The starting design was a 90-residue minibinder against a DUF6894 family protein from Lichenihabitans psoromatis. Every structure and every effect on binding described here was computed, not measured.

Target sequence, possibly one domain of the protein: MPLYFFDVHDGKIVPDEVGTELADLDAARDFACHMVLRMTASMSLRRDGVQIRVNVRDAGGARVMTGTLMFLIEKTE

Starting design: DNEFGELLSQILQAMLDGDWERLFELVKELRKYLREELGDDVKFVVVIKWRQRVKKGDGDVWVTIRYSLRLPPDDDDDDDIEVETEVEEN

Predicted starting complex, target first:
């Protein structure tokens, strides 16, 4: 099974140096989606908003997918 | 217990599932939460963006799917939900 790496950007960069064996790119997307959902559930409200990004790399080091969640607060003045 | 994070995660799940009825309910709950925490004149935007490399013929293209949700909903317009699908070729 191919090996995929899930680098996390949530205010700091956390590279994935271990990897996860997954059947294909659809499985990698599902894995990244669940990562984003779990990370989102842990977020605290911040005045300047929040951003989460997951970069998916294959075993060759090529980026094959990026998922981004942004939550922005905007005052109405 | 993190009410903000749980609400936002449920919103994200509803957007991914295409459950627009649930999404509108959750957005109203988040609006209420934010008004209690921050005040009446709070607007927010949630953006979900997925980019994925897809093989097309003997080359690769990047496909981008972008979901965006903008508050506040008002009487003239419920929620502004923007779904865009883009194909980006290299």
């Amino acid at each position: 099974m191919p090996l995929y790496f899930f680098d996390v950007h949530d205010g700091k960069i956390v590279p994935d140096e271990v990897g996860t064996e997954l059947a294909d790119l659809d499985a990698a997307r599902d894995f990244a989606c669940h990562m984003v959902l779990r990370m989102t559930a842990s977020m605290s409200l911040r005045r300047d908003g929040v951003q989460i990004r997951v970069n998916v790399r294959d075993a060759g080091g090529a980026r094959v997918m990026t998922g981004t969640l942004m939550f922005l607060i905007e005052k109405t003045e | 217990d993190n009410e903000f994070g749980e609400l936002l995660s449920q919103i994200l799940q509803a957007m991914l599932d295409g459950d627009w009825e649930r999404l509108f309910e959750l957005v109203k709950e988040l609006r209420k939460y934010l008004r209690e925490e921050l005040g009446d004149d709070v607007k927010f935007v949630v953006v979900i963006k997925w980019r994925q490399r897809v093989k097309k013929g003997d080359g690769d293209v990047w496909v981008t799917i972008r979901y965006s949700l903008r508050l506040p909903p008002d009487d003239d317009d419920d929620d502004d939900i923007e779904v865009e699908t883009e194909v980006e070729e290299n």

The binder's first strand lay alongside a target strand, making backbone hydrogen bonds to alternate target residues from Val64 to Glu74. Its first helix rested Phe4, Leu8 and Leu12 on a largely hydrophobic surface that included target Val36, Leu37, Thr40, Leu69 and Phe71. From the second helix, binder Leu34 and Leu38 covered target Leu45. This was the first working design, and each candidate was made from, and compared with, the working design of the time.

## Candidate 1: positions 43, 45 and 50

Mutating lysine 43 to arginine, valine 45 to serine and tryptophan 50 to glutamate was predicted to leave binding about the same. Binder positions 43 and 45 kept their backbone hydrogen bonds to target Glu74 and Leu72. Position 50 gave up packing against target Ala32, Cys33, Met65 and Gly67 but formed a salt bridge with target Arg29, which may have offset the loss. None of the mutations was kept.

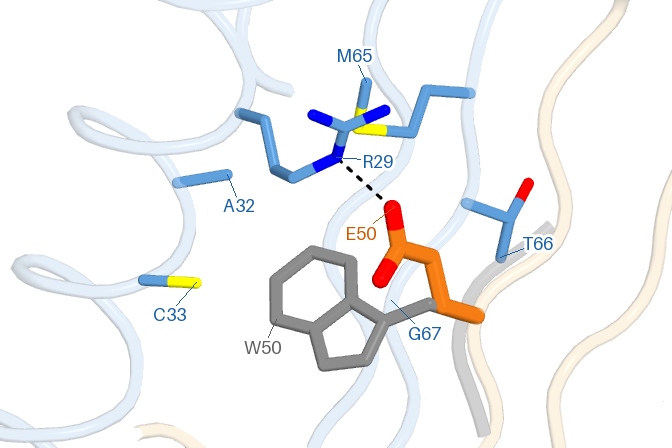
Tryptophan 50 (old side chain, gray) to glutamate (new, orange), with target residues including Arg29, Cys33 and Met65 in blue. These views use one predicted model apiece and draw its polar contacts as dashes; some don't hold up in repeat predictions, and the text doesn't count them.

## Candidate 2: positions 8, 12 and 13

Together, leucine 8 to tryptophan, leucine 12 to asparagine and glutamine 13 to aspartate were predicted to diminish binding sharply, and were dropped. The original side chains had covered target Val36, Leu37, Thr40, Leu69 and Phe71, but the candidate could not be placed reliably. Crowding at binder position 8 and polar groups facing a hydrophobic patch were both plausible causes.

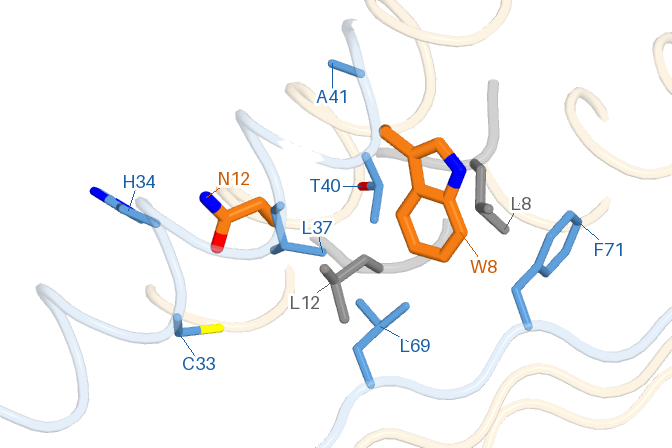
Leucine 8 to tryptophan and leucine 12 to asparagine, with target Leu37, Thr40, Leu69 and Phe71.

## Candidate 3: position 12

Leucine 12 to phenylalanine made little difference to predicted binding. The ring met target Val36, Leu37 and Leu69 just as leucine had, suggesting that this patch accepted a somewhat larger hydrophobic group without rewarding it. Leucine stayed.

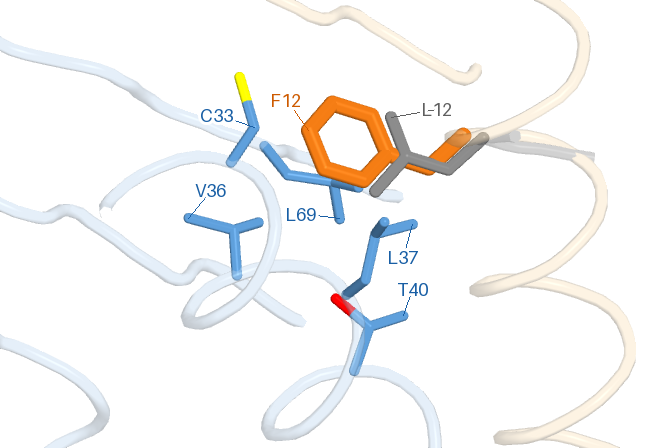
Leucine 12 to phenylalanine, with target Val36, Leu37 and Leu69.

## Candidate 4: position 16

With leucine 16 mutated to methionine, predicted binding held steady. Leucine had only grazed target Cys33, whereas the longer, flexible methionine settled against both Cys33 and Leu37 of the target. The added contact brought no clear benefit, and the working design was unchanged.

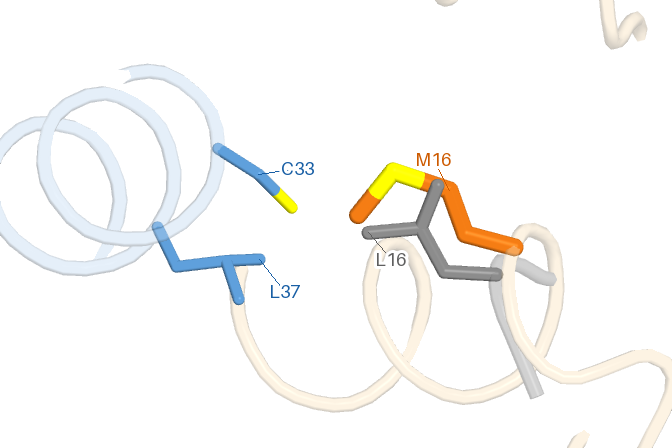
Leucine 16 to methionine, with target Cys33 and Leu37.

## Candidate 5: position 51

Arginine 51 to lysine was predicted to be neutral and was not adopted. Both residues bonded to target Thr66 through the backbone, an interaction unlikely to depend on which positively charged side chain was attached.

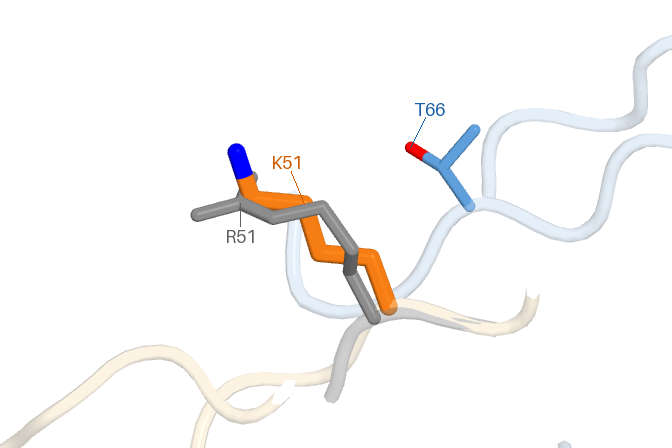
Arginine 51 to lysine, with target Thr66.

## Candidate 6: position 8

On its own, leucine 8 to tyrosine was predicted to diminish binding greatly. Leucine had fitted against target Thr40 and Phe71, and with tyrosine no dependable arrangement of the complex emerged. The space probably could not accommodate a larger, rigid ring with a polar hydroxyl. Leucine was retained.

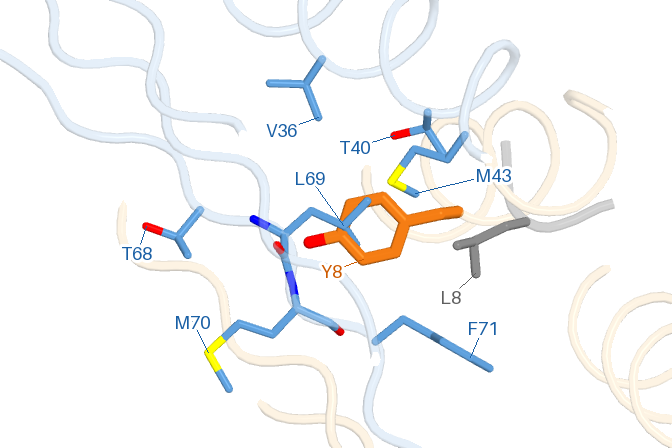
Leucine 8 to tyrosine, overlaid on the earlier design's pose, with target Thr40, Met43, Leu69 and Phe71.

## Candidate 7: positions 42 and 49

Valine 42 to tyrosine, paired with lysine 49 to isoleucine, was predicted to boost binding. Valine had scarcely reached target Ile73 and Glu74. Tyrosine lay across target Ile73, Glu74 and Lys75 and hydrogen-bonded to target Arg47. Binder position 49 kept its backbone bond to target Thr68, and isoleucine's preference for strands may have steadied that pairing.

Elsewhere, binder Lys43 gained a salt bridge to target Glu74, and binder Leu16 and Glu37 packed against target Cys33 and Leu45 respectively, while binder Leu8 lost contact with target Phe71. Tyrosine offered the more visible explanation, but neither mutation was tested alone. Both entered the working design.

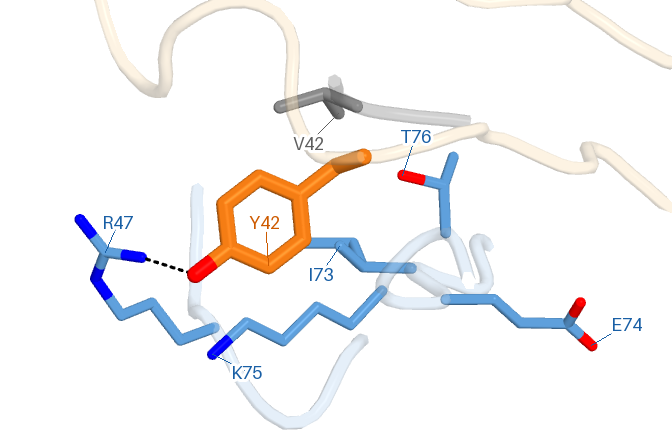
Valine 42 to tyrosine, with target Arg47, Ile73, Glu74 and Lys75.

## Candidate 8: positions 53 and 55

Arginine 53 to lysine and lysine 55 to proline left predicted binding much as it was. Binder position 53 lost its salt bridge to target Asp58 but kept its backbone bond and packing with target Val64, so the bridge appeared dispensable. Binder position 55 had no lasting contact with the target in either form. The pair was set aside.

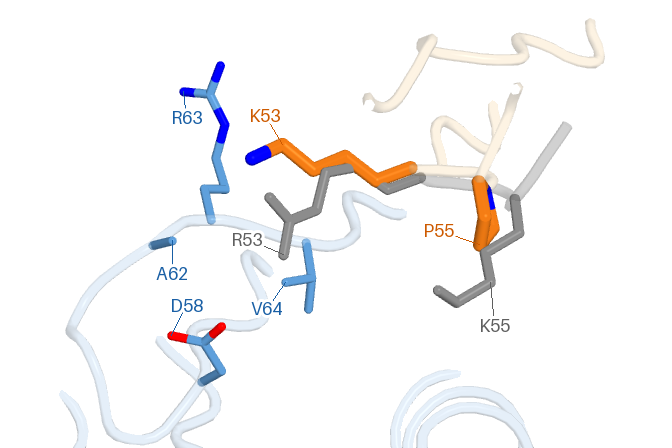
Arginine 53 to lysine and lysine 55 to proline, with target Asp58, Arg63 and Val64.

## Candidate 9: position 45

Valine 45 to serine, this time alone, was predicted neither to boost nor to diminish binding. Serine preserved both the backbone bond and the packing with target Leu72. A few contacts elsewhere lapsed at no evident cost, including the salt bridge from binder Lys43 to target Glu74. The working design kept valine.

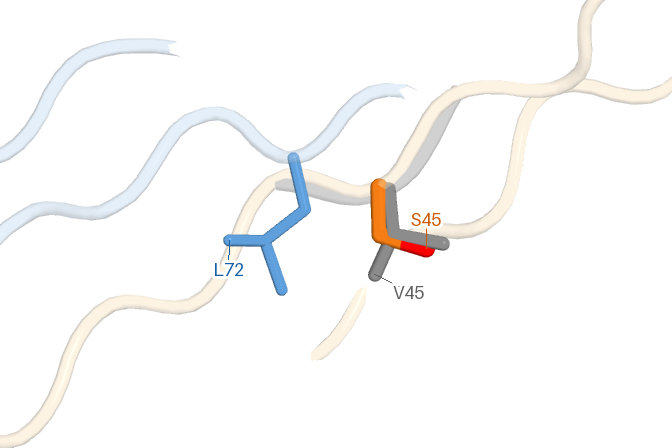
Valine 45 to serine, with target Leu72.

## Candidate 10: positions 34 and 38

The combination of leucine 34 to glycine and leucine 38 to tryptophan was predicted to diminish binding and was discarded. Glycine gave up the packing against target Leu45 and Phe71. Tryptophan still met target Leu45 and Ile73, but no longer Arg47. Binder Asn2 and Phe4 also lost contacts with the target loop at Met43 and Ser44. Glycine may have left a cavity and loosened the helix, although the bulk of tryptophan could also have contributed.

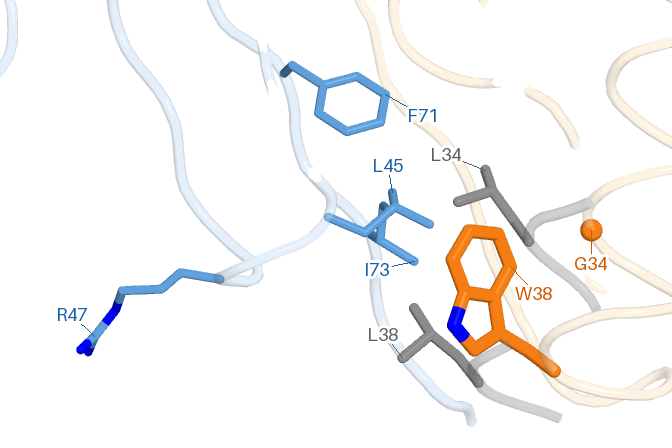
Leucine 34 to glycine and leucine 38 to tryptophan, with target Leu45, Arg47, Phe71 and Ile73.

## Candidate 11: positions 8 and 42

Mutating leucine 8 to aspartate and tyrosine 42 to methionine was predicted to diminish binding severely. The complex was too uncertain for new contacts to be read. Leucine had sat among target Thr40, Met43 and Leu69, where burying a charge would probably be costly, and methionine lacked the ring and hydroxyl that tyrosine had offered near target Ile73 and Arg47. Either could have mattered, and neither was carried forward.

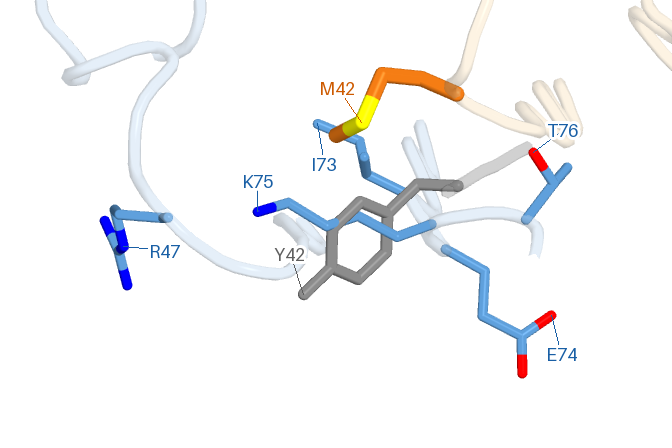
Tyrosine 42 to methionine, with target Arg47, Ile73, Glu74 and Lys75.

## Candidate 12: position 50

Tryptophan 50 to phenylalanine had no appreciable effect on predicted binding. The smaller ring held on to target Cys33, Met65 and Gly67 and released Arg29, Ala32 and Val36. Since glutamate had also been tolerated here in candidate 1, tryptophan seemed less important than its broad footprint implied. It nevertheless remained in the working design.

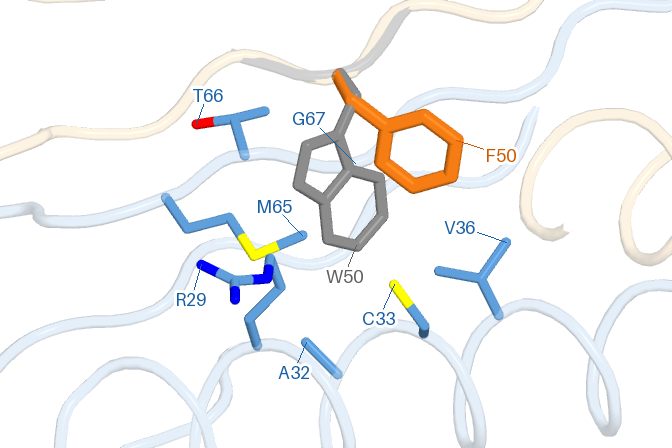
Tryptophan 50 to phenylalanine, with target Cys33, Val36, Met65 and Gly67.

## Candidate 13: positions 12 and 33

Leucine 12 to tryptophan, with tyrosine 33 to lysine, was predicted to diminish binding by a wide margin. Tryptophan kept target Val36 but exchanged Leu37 for Cys33 and Leu69. Binder position 33 lost its faint contact with target Leu45, and binder Phe4 came away from target Met43. Because phenylalanine had been tolerated at position 12, tryptophan may have exceeded the available room and displaced the helix, though a role for the lysine could not be excluded. Both were dropped.

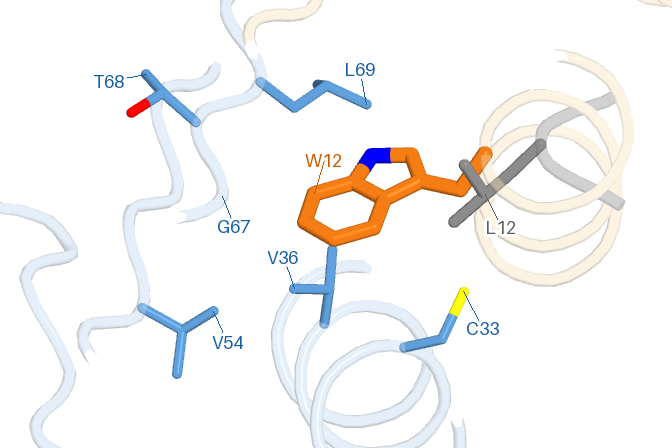
Leucine 12 to tryptophan, with the old binder overlaid on the new pose, beside target Cys33, Val36 and Leu69.

## Candidate 14: position 52

The single mutation of glutamine 52 to isoleucine was predicted to boost binding, and it joined the working design. Glutamine had hydrogen-bonded to target Arg29 and leaned on both Arg29 and Met65, whereas isoleucine kept only the packing against Arg29. The contacts therefore did not explain the gain. One possibility was that a side chain branched close to the backbone favored the extended shape needed for strand pairing.

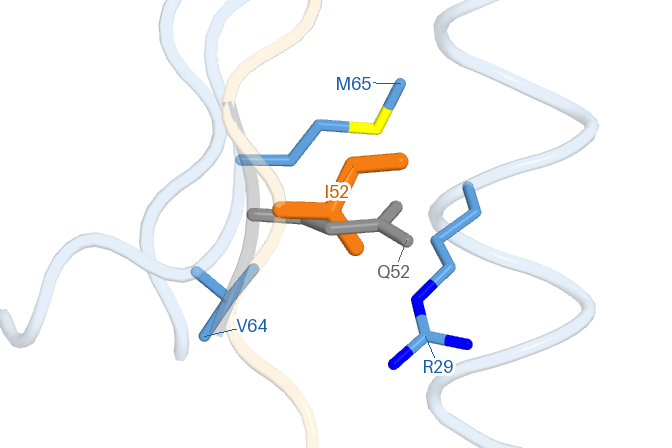
Glutamine 52 to isoleucine, with target Arg29, Val64 and Met65.

## Candidate 15: positions 6 and 47

After glutamate 6 to glutamine and valine 47 to isoleucine, predicted binding was essentially unchanged. Binder position 6 still only brushed target Ala41, and isoleucine reproduced valine's backbone bond and packing with target Met70. The candidate was not taken up.

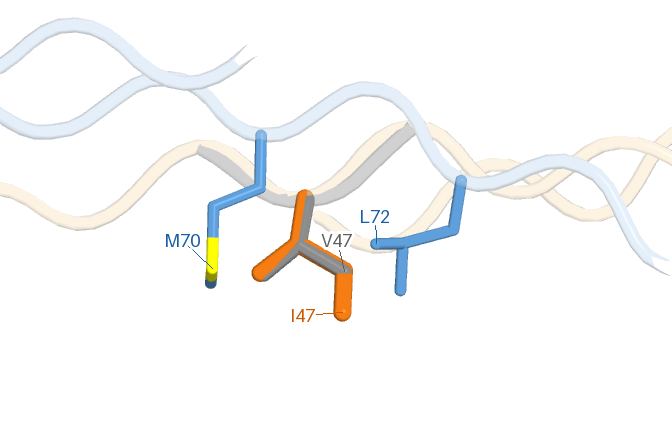
Valine 47 to isoleucine, with target Met70 and Leu72.

## Candidate 16: positions 41, 47 and 54

Aspartate 41 to glycine, valine 47 to isoleucine and valine 54 to isoleucine were jointly predicted to boost binding, and all were kept. The contacts gave no clear reason. Binder position 41 still bonded through its backbone to target Thr76, position 47 still paired with target Met70, and position 54 stayed at the fringe of target Arg29. Binder Tyr42 and Lys43 even lost some packing.

Isoleucine 47 had brought no gain in candidate 15, which pointed to the other mutations or to the combination. Glycine might have eased the turn into the binder's strand, but its effect was not isolated.

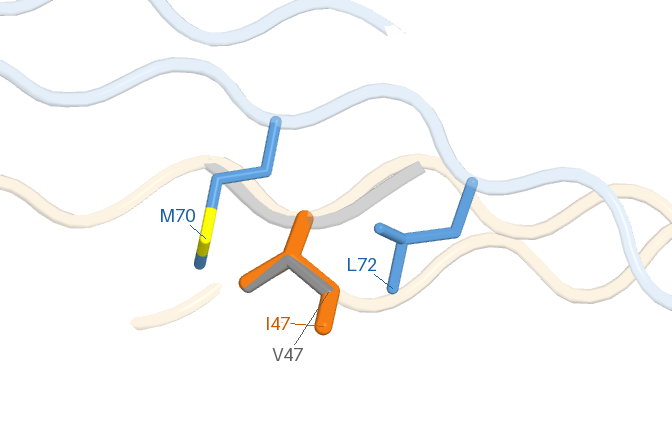
Valine 47 to isoleucine, beside target Met70 and Leu72.

## The final design and what the target wanted

Candidate 16 was the best design overall, and its accumulated mutations were predicted to boost binding greatly over the start. They were aspartate 41 to glycine, valine 42 to tyrosine, and valine 47, lysine 49, glutamine 52 and valine 54 each to isoleucine.

Final design: DNEFGELLSQILQAMLDGDWERLFELVKELRKYLREELGDGYKFVVIIIWRIRIKKGDGDVWVTIRYSLRLPPDDDDDDDIEVETEVEEN

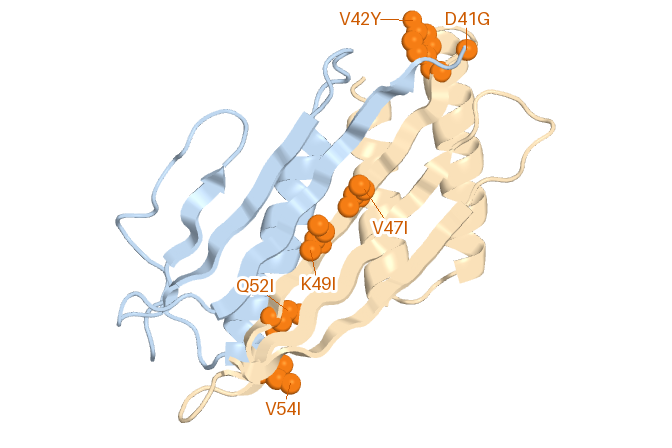
The whole final complex, with the target in pale blue, the binder in pale orange and side chains that differ from the start as orange spheres.

The predictions favored a binder that paired a strand with target Val64 through Thr76 and covered the neighboring hydrophobic surface with helices. Odd-numbered binder positions from 41 to 53 carried the pairing through their backbones, and several tolerated other side chains. Every predicted gain included a new isoleucine in this strand, although only the one at position 52 was shown to help alone. Tyrosine at binder position 42, reaching target Arg47 and Ile73, and glycine at 41 were each favored as part of a combination. The large ring at binder position 50 and the salt bridges from 43 and 53 appeared optional.

On the binder's helices, the predictions favored hydrophobic side chains of fitting size: leucine at 8, leucine or phenylalanine at 12, and leucines at 34 and 38, alongside Phe4, which was never varied. The clearest thing to avoid was tyrosine at 8. Candidates with several mutations also argued, less directly, against tryptophan at 8, 12 or 38, glycine at 34, and aspartate or asparagine facing the target's hydrophobic patch.